Substitutions in a nanobody against F0F1 ATP synthase subunit epsilon

The target was the epsilon subunit of F0F1 ATP synthase from Bdellovibrionales, or possibly one domain of it. All structures were modelled, and every effect on binding was computed from those models, not measured.

Target sequence: MQLSLISPDKLVFNNKAVSSIAVVSTEGCLQVLKGHAPLLTTLGKGALKFYDINKKAFSSYFVEGGYLEVSPQGNVLILAETLKD

Starting nanobody sequence: QVQLVESGGGLVQAGGSLRLSCAVSGRTSSILALGWFRQAPGKEREFVAGIINIVGSTYVADSAKGRFTISRDNAKNSVYLQMDSLKPEDTALYYCAAATNDEGVTLRDASNYDYWGQGTQVTVSS

Residues are numbered sequentially along each chain, without an antibody numbering scheme. In the starting model, the binder's CDR3 ran alongside the target, making backbone-to-backbone hydrogen bonds from Asp102 to Asn14, Gly104 to Leu11 and Val12, Val105 to Leu11, and Leu107 to Asp9. Binder Glu103 and Arg108 formed salt bridges with target Lys16 and Asp9, respectively. In CDR2, Ile52, Ile54 and Val55 gathered around target Ile6, while Tyr59 rested against target Asp9. Leu32 of CDR1 met target Leu11 and Asn14. Each mutant was compared with the parent sequence, meaning the best design up to that point.

Mutant 1. The binding outlook for p.Gly104Ala was likely negative. The CDR3 glycine had hydrogen-bonded to the backbone of target Leu11 and Val12, whereas alanine only lay against Val12. Binder Asp102 also lost its bond to target Asn14, suggesting that even a methyl group disturbed the close backbone pairing. The parent sequence was kept.

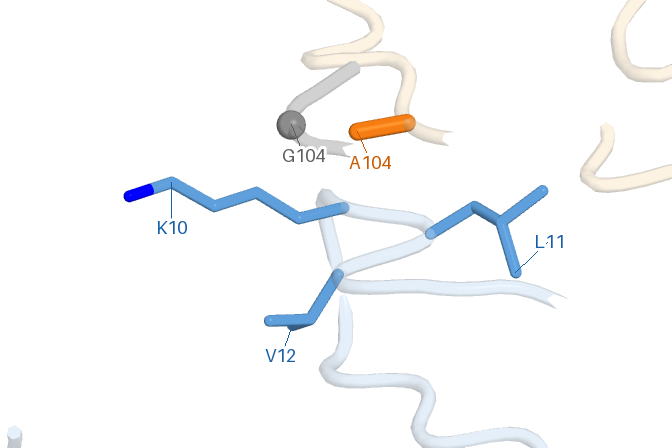
Close-up of p.Gly104Ala, with the old side chain in gray, the new one in orange, and target Lys10, Leu11 and Val12 in blue. These views use one predicted model apiece and draw its polar contacts as dashes; the description keeps to bonds found in a majority of the models.

Mutant 2. With p.Tyr59Phe/p.Asp102Leu in place, predicted binding fell sharply. Binder Tyr59 had contacted target Asp9, and Asp102 had bonded to the backbone of target Asn14. The mutant could not be placed reliably on the target, so the effects of losing the hydroxyl and the carboxylate could not be separated. It was dropped.

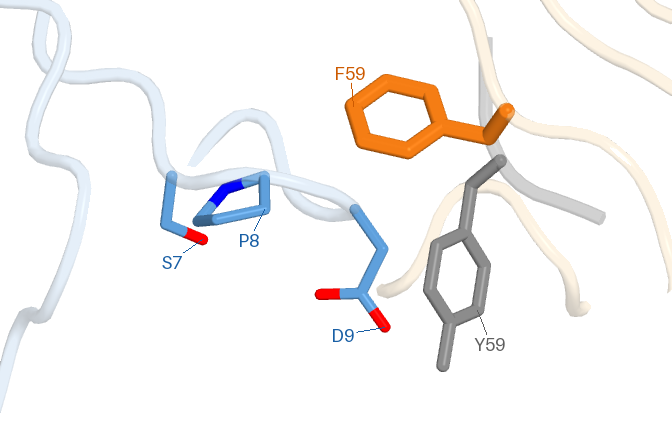
Close-up of p.Tyr59Phe with target Ser7, Pro8 and Asp9.

Mutant 3. The substitution p.Leu32Asn likely favored complex formation. Asparagine preserved the CDR1 contact with target Leu11 and replaced simple packing against target Asn14 with a hydrogen bond. An amide probably suited that polar neighbor better than a hydrocarbon did. This mutant became the parent sequence.

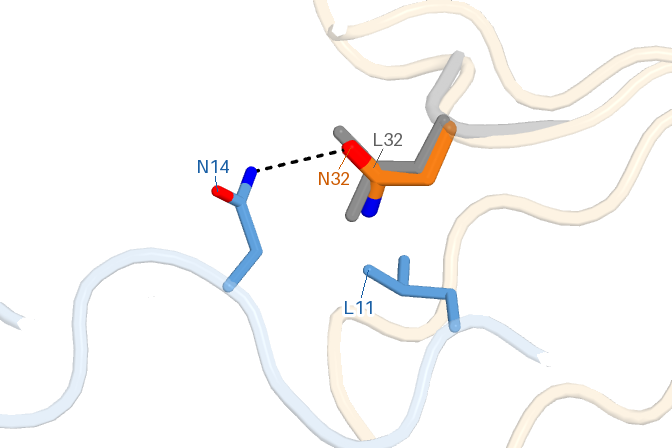
Close-up of p.Leu32Asn with target Leu11 and Asn14.

Mutant 4. Applied to this binder, p.Ile54Val was predicted to be neutral for binding. Both side chains sat against target Ile6, so the extra carbon of isoleucine apparently contributed little. The parent sequence was unchanged.

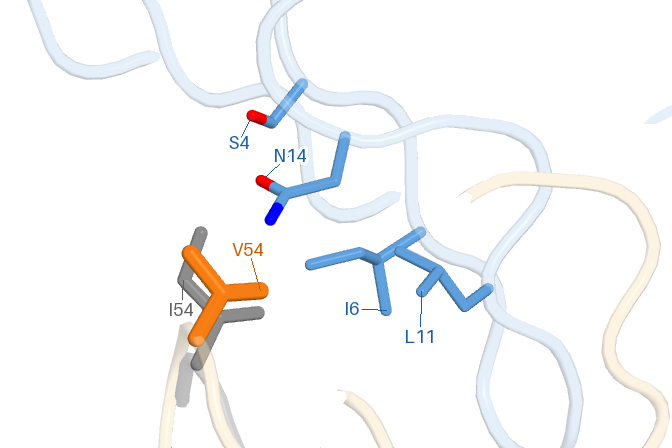
Close-up of p.Ile54Val with target Ser4, Ile6, Leu11 and Asn14.

Mutant 5. For p.Ile52Arg, the computed binding outlook was strongly negative. In the parent sequence, this CDR2 isoleucine nestled among target Ile6, Lys10 and Leu11. The mutant gave no dependable model of the complex, perhaps because a long, positive side chain fitted poorly between aliphatic residues and beside a lysine. Ile52 was retained.

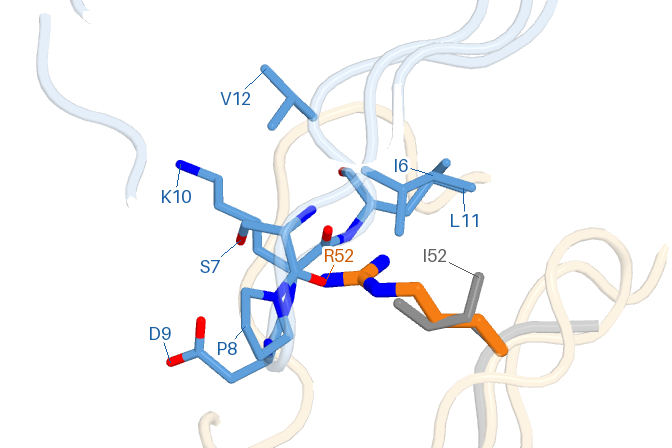
Close-up of p.Ile52Arg, laid onto the pose of the parent sequence, with target residues Ile6 through Val12.

Mutant 6. With p.Val55Ala in place, predicted binding rose. Valine had pressed against target Ile6, Leu77 and Leu79, while alanine only grazed Ile6, Tyr67 and Leu77. The salt bridge from binder Glu103 to target Lys16 also disappeared. These losses did not explain the gain, although a smaller residue may have let CDR2 settle more comfortably. Ala55 was carried forward.

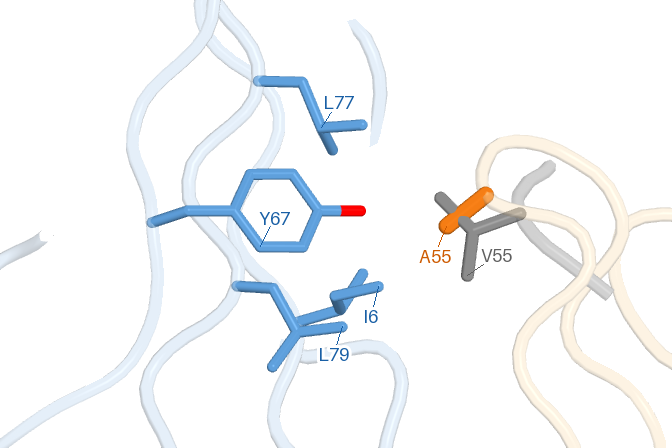
Close-up of p.Val55Ala with target Ile6, Tyr67, Leu77 and Leu79.

Mutant 7. The substitution p.Ile54Arg likely left complex formation unaffected. Isoleucine now lay against target Leu77; arginine kept that contact, reached Ile6 and hydrogen-bonded to Asn14. Binder Glu103 regained its salt bridge, while Tyr59 lost contact with target Pro8. Position 54 seemed to have room for a long, charged residue without profiting from it, and the parent sequence stood.

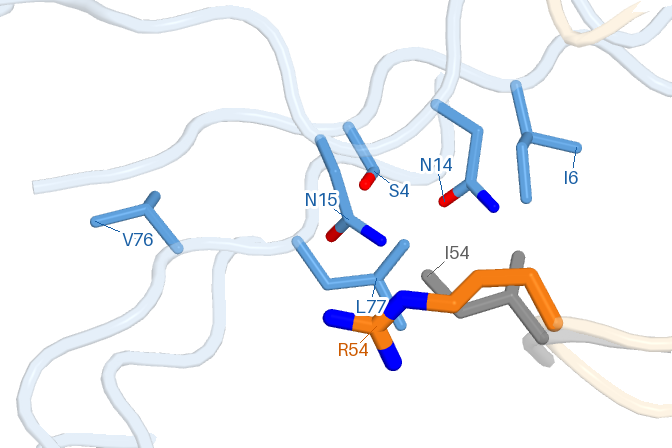
Close-up of p.Ile54Arg with target Ser4, Ile6, Asn14 and Leu77.

Mutant 8. Applied to this binder, p.Thr106Phe was predicted to be highly detrimental. The CDR3 threonine had only brushed target Asp9 and Lys10, and phenylalanine settled against Lys10. That contact did not account for the loss, though a bulky nonpolar ring may have been ill suited to these charged neighbors. The mutant was set aside.

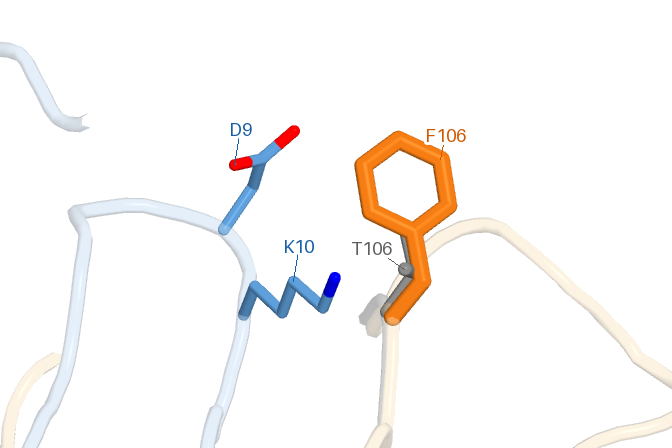
Close-up of p.Thr106Phe with target Asp9 and Lys10.

Mutant 9. The binding outlook for p.Ser57Leu was likely negative. The CDR2 serine had been in slight contact with target Ile6 and Leu79, and leucine merely skimmed Ile6, Ser7 and Pro8. The added bulk found no firm seat, and the return of the binder's Glu103 salt bridge evidently did not compensate. Ser57 stayed.

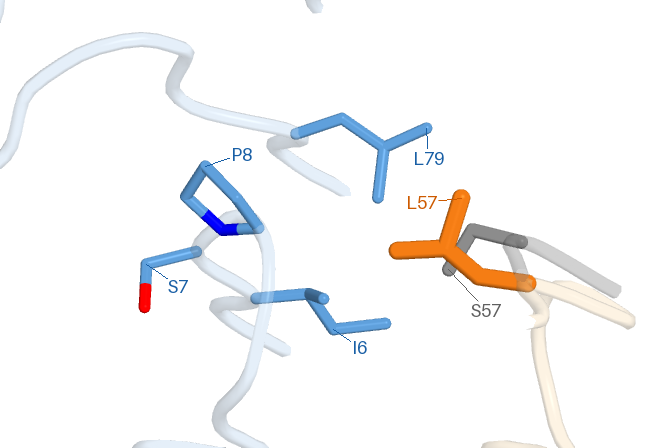
Close-up of p.Ser57Leu with target Ile6, Ser7, Pro8 and Leu79.

Mutant 10. With p.Ala33Val/p.Ile54Val in place, predicted binding rose. In CDR1, Ala33 had made no consistent contact, but valine reached target Leu11. Val54 kept target Leu77 and added Ser4, while binder Ala55 closed onto Leu77 and Leu107 onto target Lys10. The earlier neutral result for Val54 pointed toward Val33 as the cause, but it came from a different parent sequence, so credit remained shared. Both substitutions were carried forward.

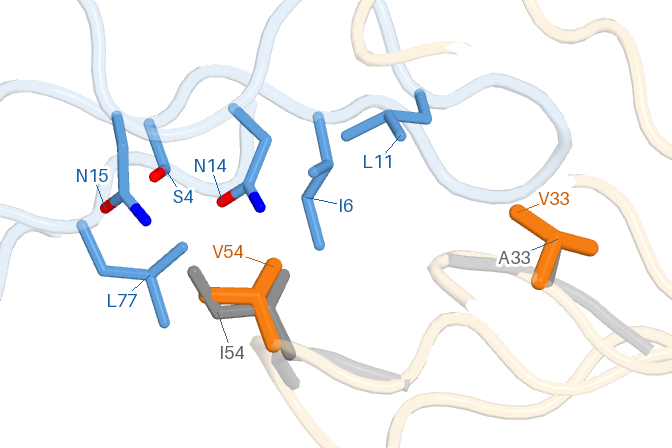
Close-up of p.Ala33Val/p.Ile54Val with target Ser4, Ile6, Leu11, Asn14 and Leu77.

Mutant 11. The substitution p.Thr106Asn likely left complex formation unaffected. Like threonine, asparagine made only glancing contact with target Asp9 and Lys10, consistent with one small polar residue standing in for another. The parent sequence was kept.

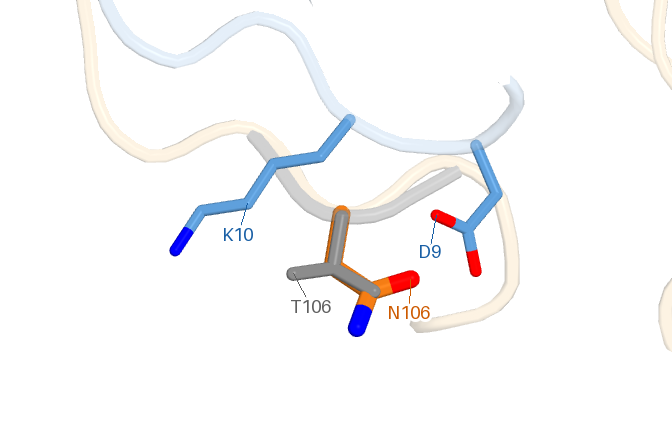
Close-up of p.Thr106Asn with target Asp9 and Lys10.

Mutant 12. Applied together, p.Val54Thr/p.Asp102Thr were predicted to be detrimental to binding. Thr54 exchanged valine's contacts with target Ser4 and Leu77 for Ile6 and Asn14, hydrogen-bonding to the latter. Thr102 preserved the backbone bond to Asn14, but binder Val105 lost its packing against target Leu11. Either substitution could have been responsible, and neither was adopted.

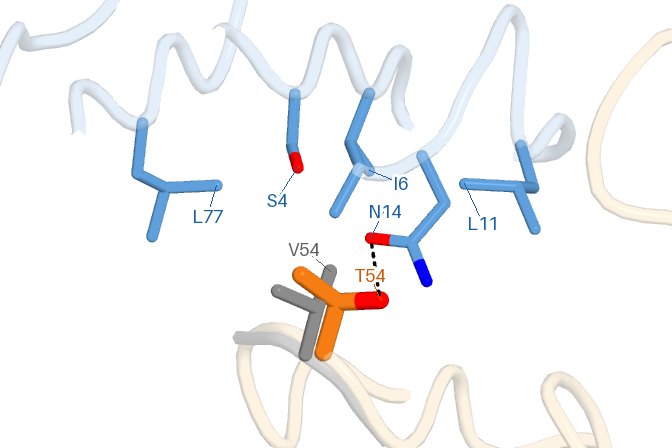
Close-up of p.Val54Thr with target Ser4, Ile6, Leu11, Asn14 and Leu77.

Mutant 13. For p.Ser57Tyr, the computed binding outlook was strongly negative. Where serine had scarcely reached the target, tyrosine lay against Ile6 and Pro8 and hydrogen-bonded to the Pro8 backbone. Binder Val54 gained contact with target Asn14, but Val105 no longer packed against target Leu11. Together with the leucine result, this suggested that bulk at position 57 compromised the wider fit. Serine was retained.

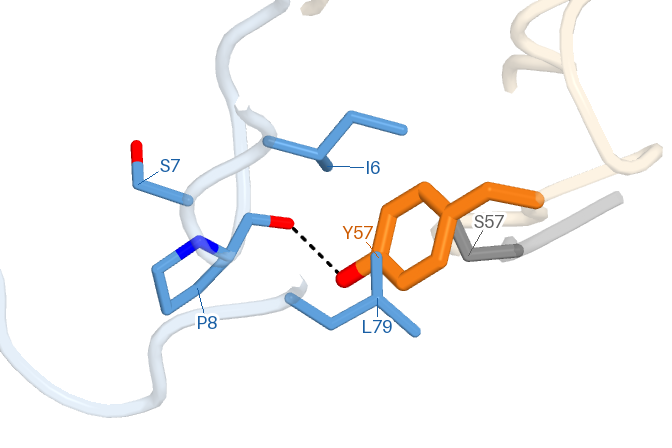
Close-up of p.Ser57Tyr with target Ile6, Ser7, Pro8 and Leu79.

Mutant 14. With p.Thr106Gln in place, predicted binding stayed level. Glutamine turned threonine's light contact with target Asp9 and Lys10 into packing against Lys10. Phenylalanine had made that same contact, so its penalty more plausibly arose from the rigid, nonpolar ring. The parent sequence stood.

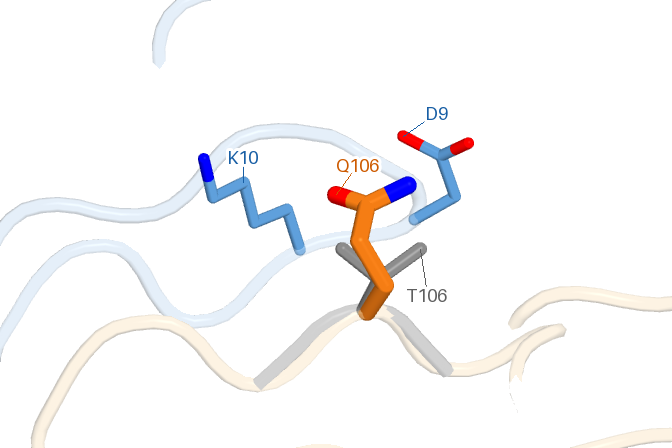
Close-up of p.Thr106Gln with target Asp9 and Lys10.

Mutant 15. The substitution p.Val33Phe likely disfavored complex formation to a large degree. Valine had rested against target Leu11, but with phenylalanine the position of the binder became uncertain. The space there probably accommodated a small branched residue and not a ring. Val33 stayed.

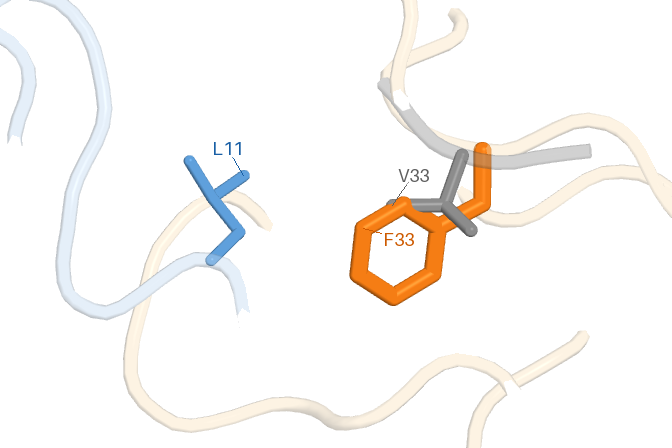
Close-up of p.Val33Phe with target Leu11.

Mutant 16. Applied together, p.Val105Ile/p.Arg108Ser were predicted to be neutral for binding. Ile105 reproduced valine's backbone bond and packing with target Leu11. Binder Arg108 no longer held its original salt bridge in the parent sequence, and serine likewise made no lasting contact, so little appeared to be at stake. Neither substitution was taken forward.

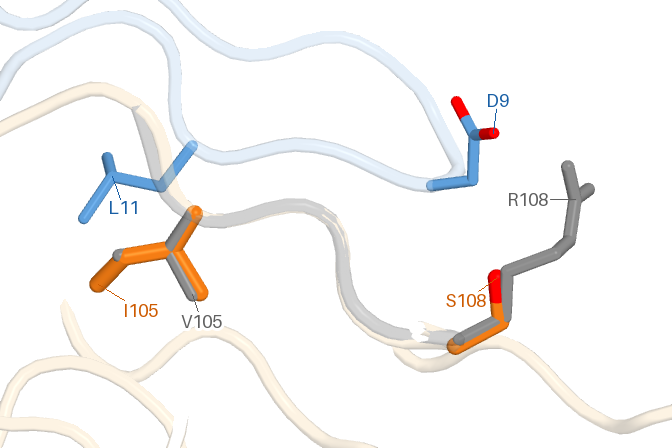
Close-up of p.Val105Ile/p.Arg108Ser with target Asp9 and Leu11.

Mutant 17. The computed binding outlook for p.Ile52Leu/p.Tyr59Arg was strongly negative. Leu52 kept target Ile6 and Leu11 but lost Lys10. Arg59 kept tyrosine's contact with target Pro8 and hydrogen-bonded to the Ser7 and Pro8 backbone, but gave up Asp9. Binder Val54 gained contacts, while Ala55, Val105 and Leu107 lost packing against target Leu77, Leu11 and Asp9, respectively. The pair seemed to unsettle both CDR2 and CDR3, and it was dropped.

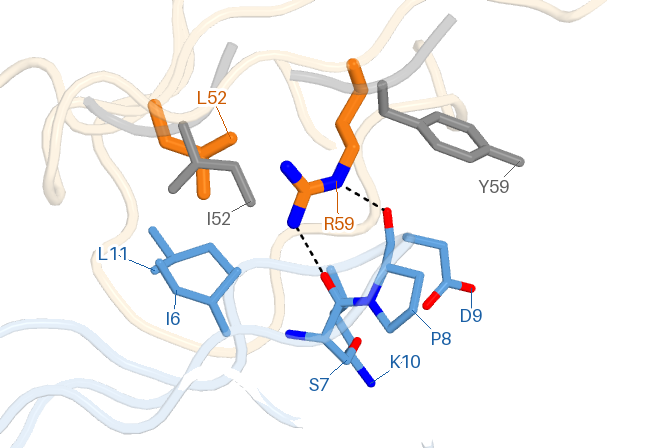
Close-up of p.Ile52Leu/p.Tyr59Arg with target residues Ile6 through Leu11.

Mutant 18. With p.Asp102Ile in place, predicted binding fell sharply. The backbone bond to target Asn14 survived, so the contacts did not explain the loss. Leucine and threonine here had also appeared in poorer mutants, suggesting that aspartate's charge or its influence on CDR3 shape mattered. Asp102 was retained.

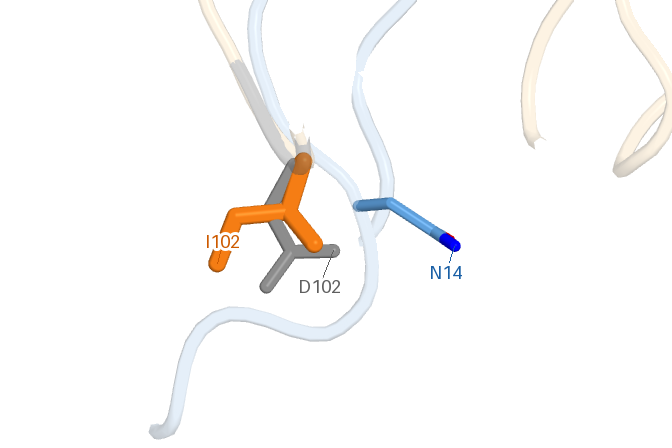
Close-up of p.Asp102Ile with target Asn14.

The best design overall was mutant 10, which carried p.Leu32Asn/p.Ala33Val/p.Ile54Val/p.Val55Ala relative to the start. Its predicted binding was far better than that of the starting design, and its interface was modelled with confidence.

Final nanobody sequence: QVQLVESGGGLVQAGGSLRLSCAVSGRTSSINVLGWFRQAPGKEREFVAGIINVAGSTYVADSAKGRFTISRDNAKNSVYLQMDSLKPEDTALYYCAAATNDEGVTLRDASNYDYWGQGTQVTVSS

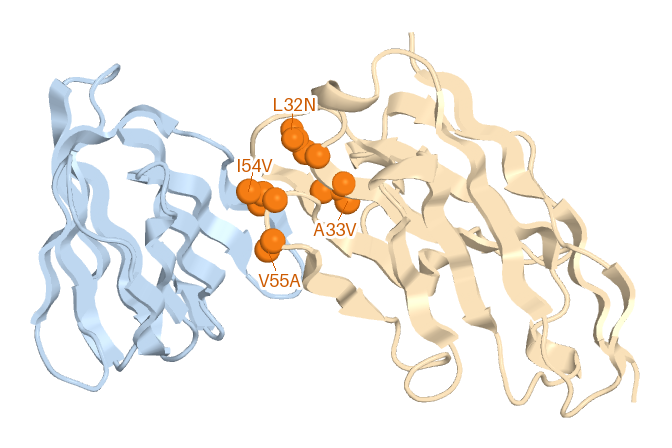
The whole final complex, with the target in pale blue, the binder in pale orange, and side chains that differ from the start as orange spheres.

The predictions favored a binder whose CDR3 paired with the target backbone from Asp9 to Asn14, with glycine at 104, aspartate at 102, an aliphatic residue at 105 and Leu107 beside target Asp9 and Lys10. Around target Leu11 they favored compact nonpolar side chains, namely binder Val33 and Ile52, with Asn32 supplying a hydrogen bond to target Asn14. In CDR2 they favored alanine at 55 near target Leu77 and a small serine at 57. Tyr59 covered target Pro8 and Asp9, although it was never changed alone. Position 54 tolerated isoleucine, valine or arginine, and position 106 accepted threonine, asparagine or glutamine. The starting salt bridges appeared dispensable.

The predictions argued against aromatic rings at binder positions 33, 57 and 106, leucine at 57, arginine at 52, a hydrophobic residue at 102, and even alanine at 104. Extra contacts alone did not ensure a better prediction, and the favored changes were modest ones that left the CDR3 backbone pairing intact.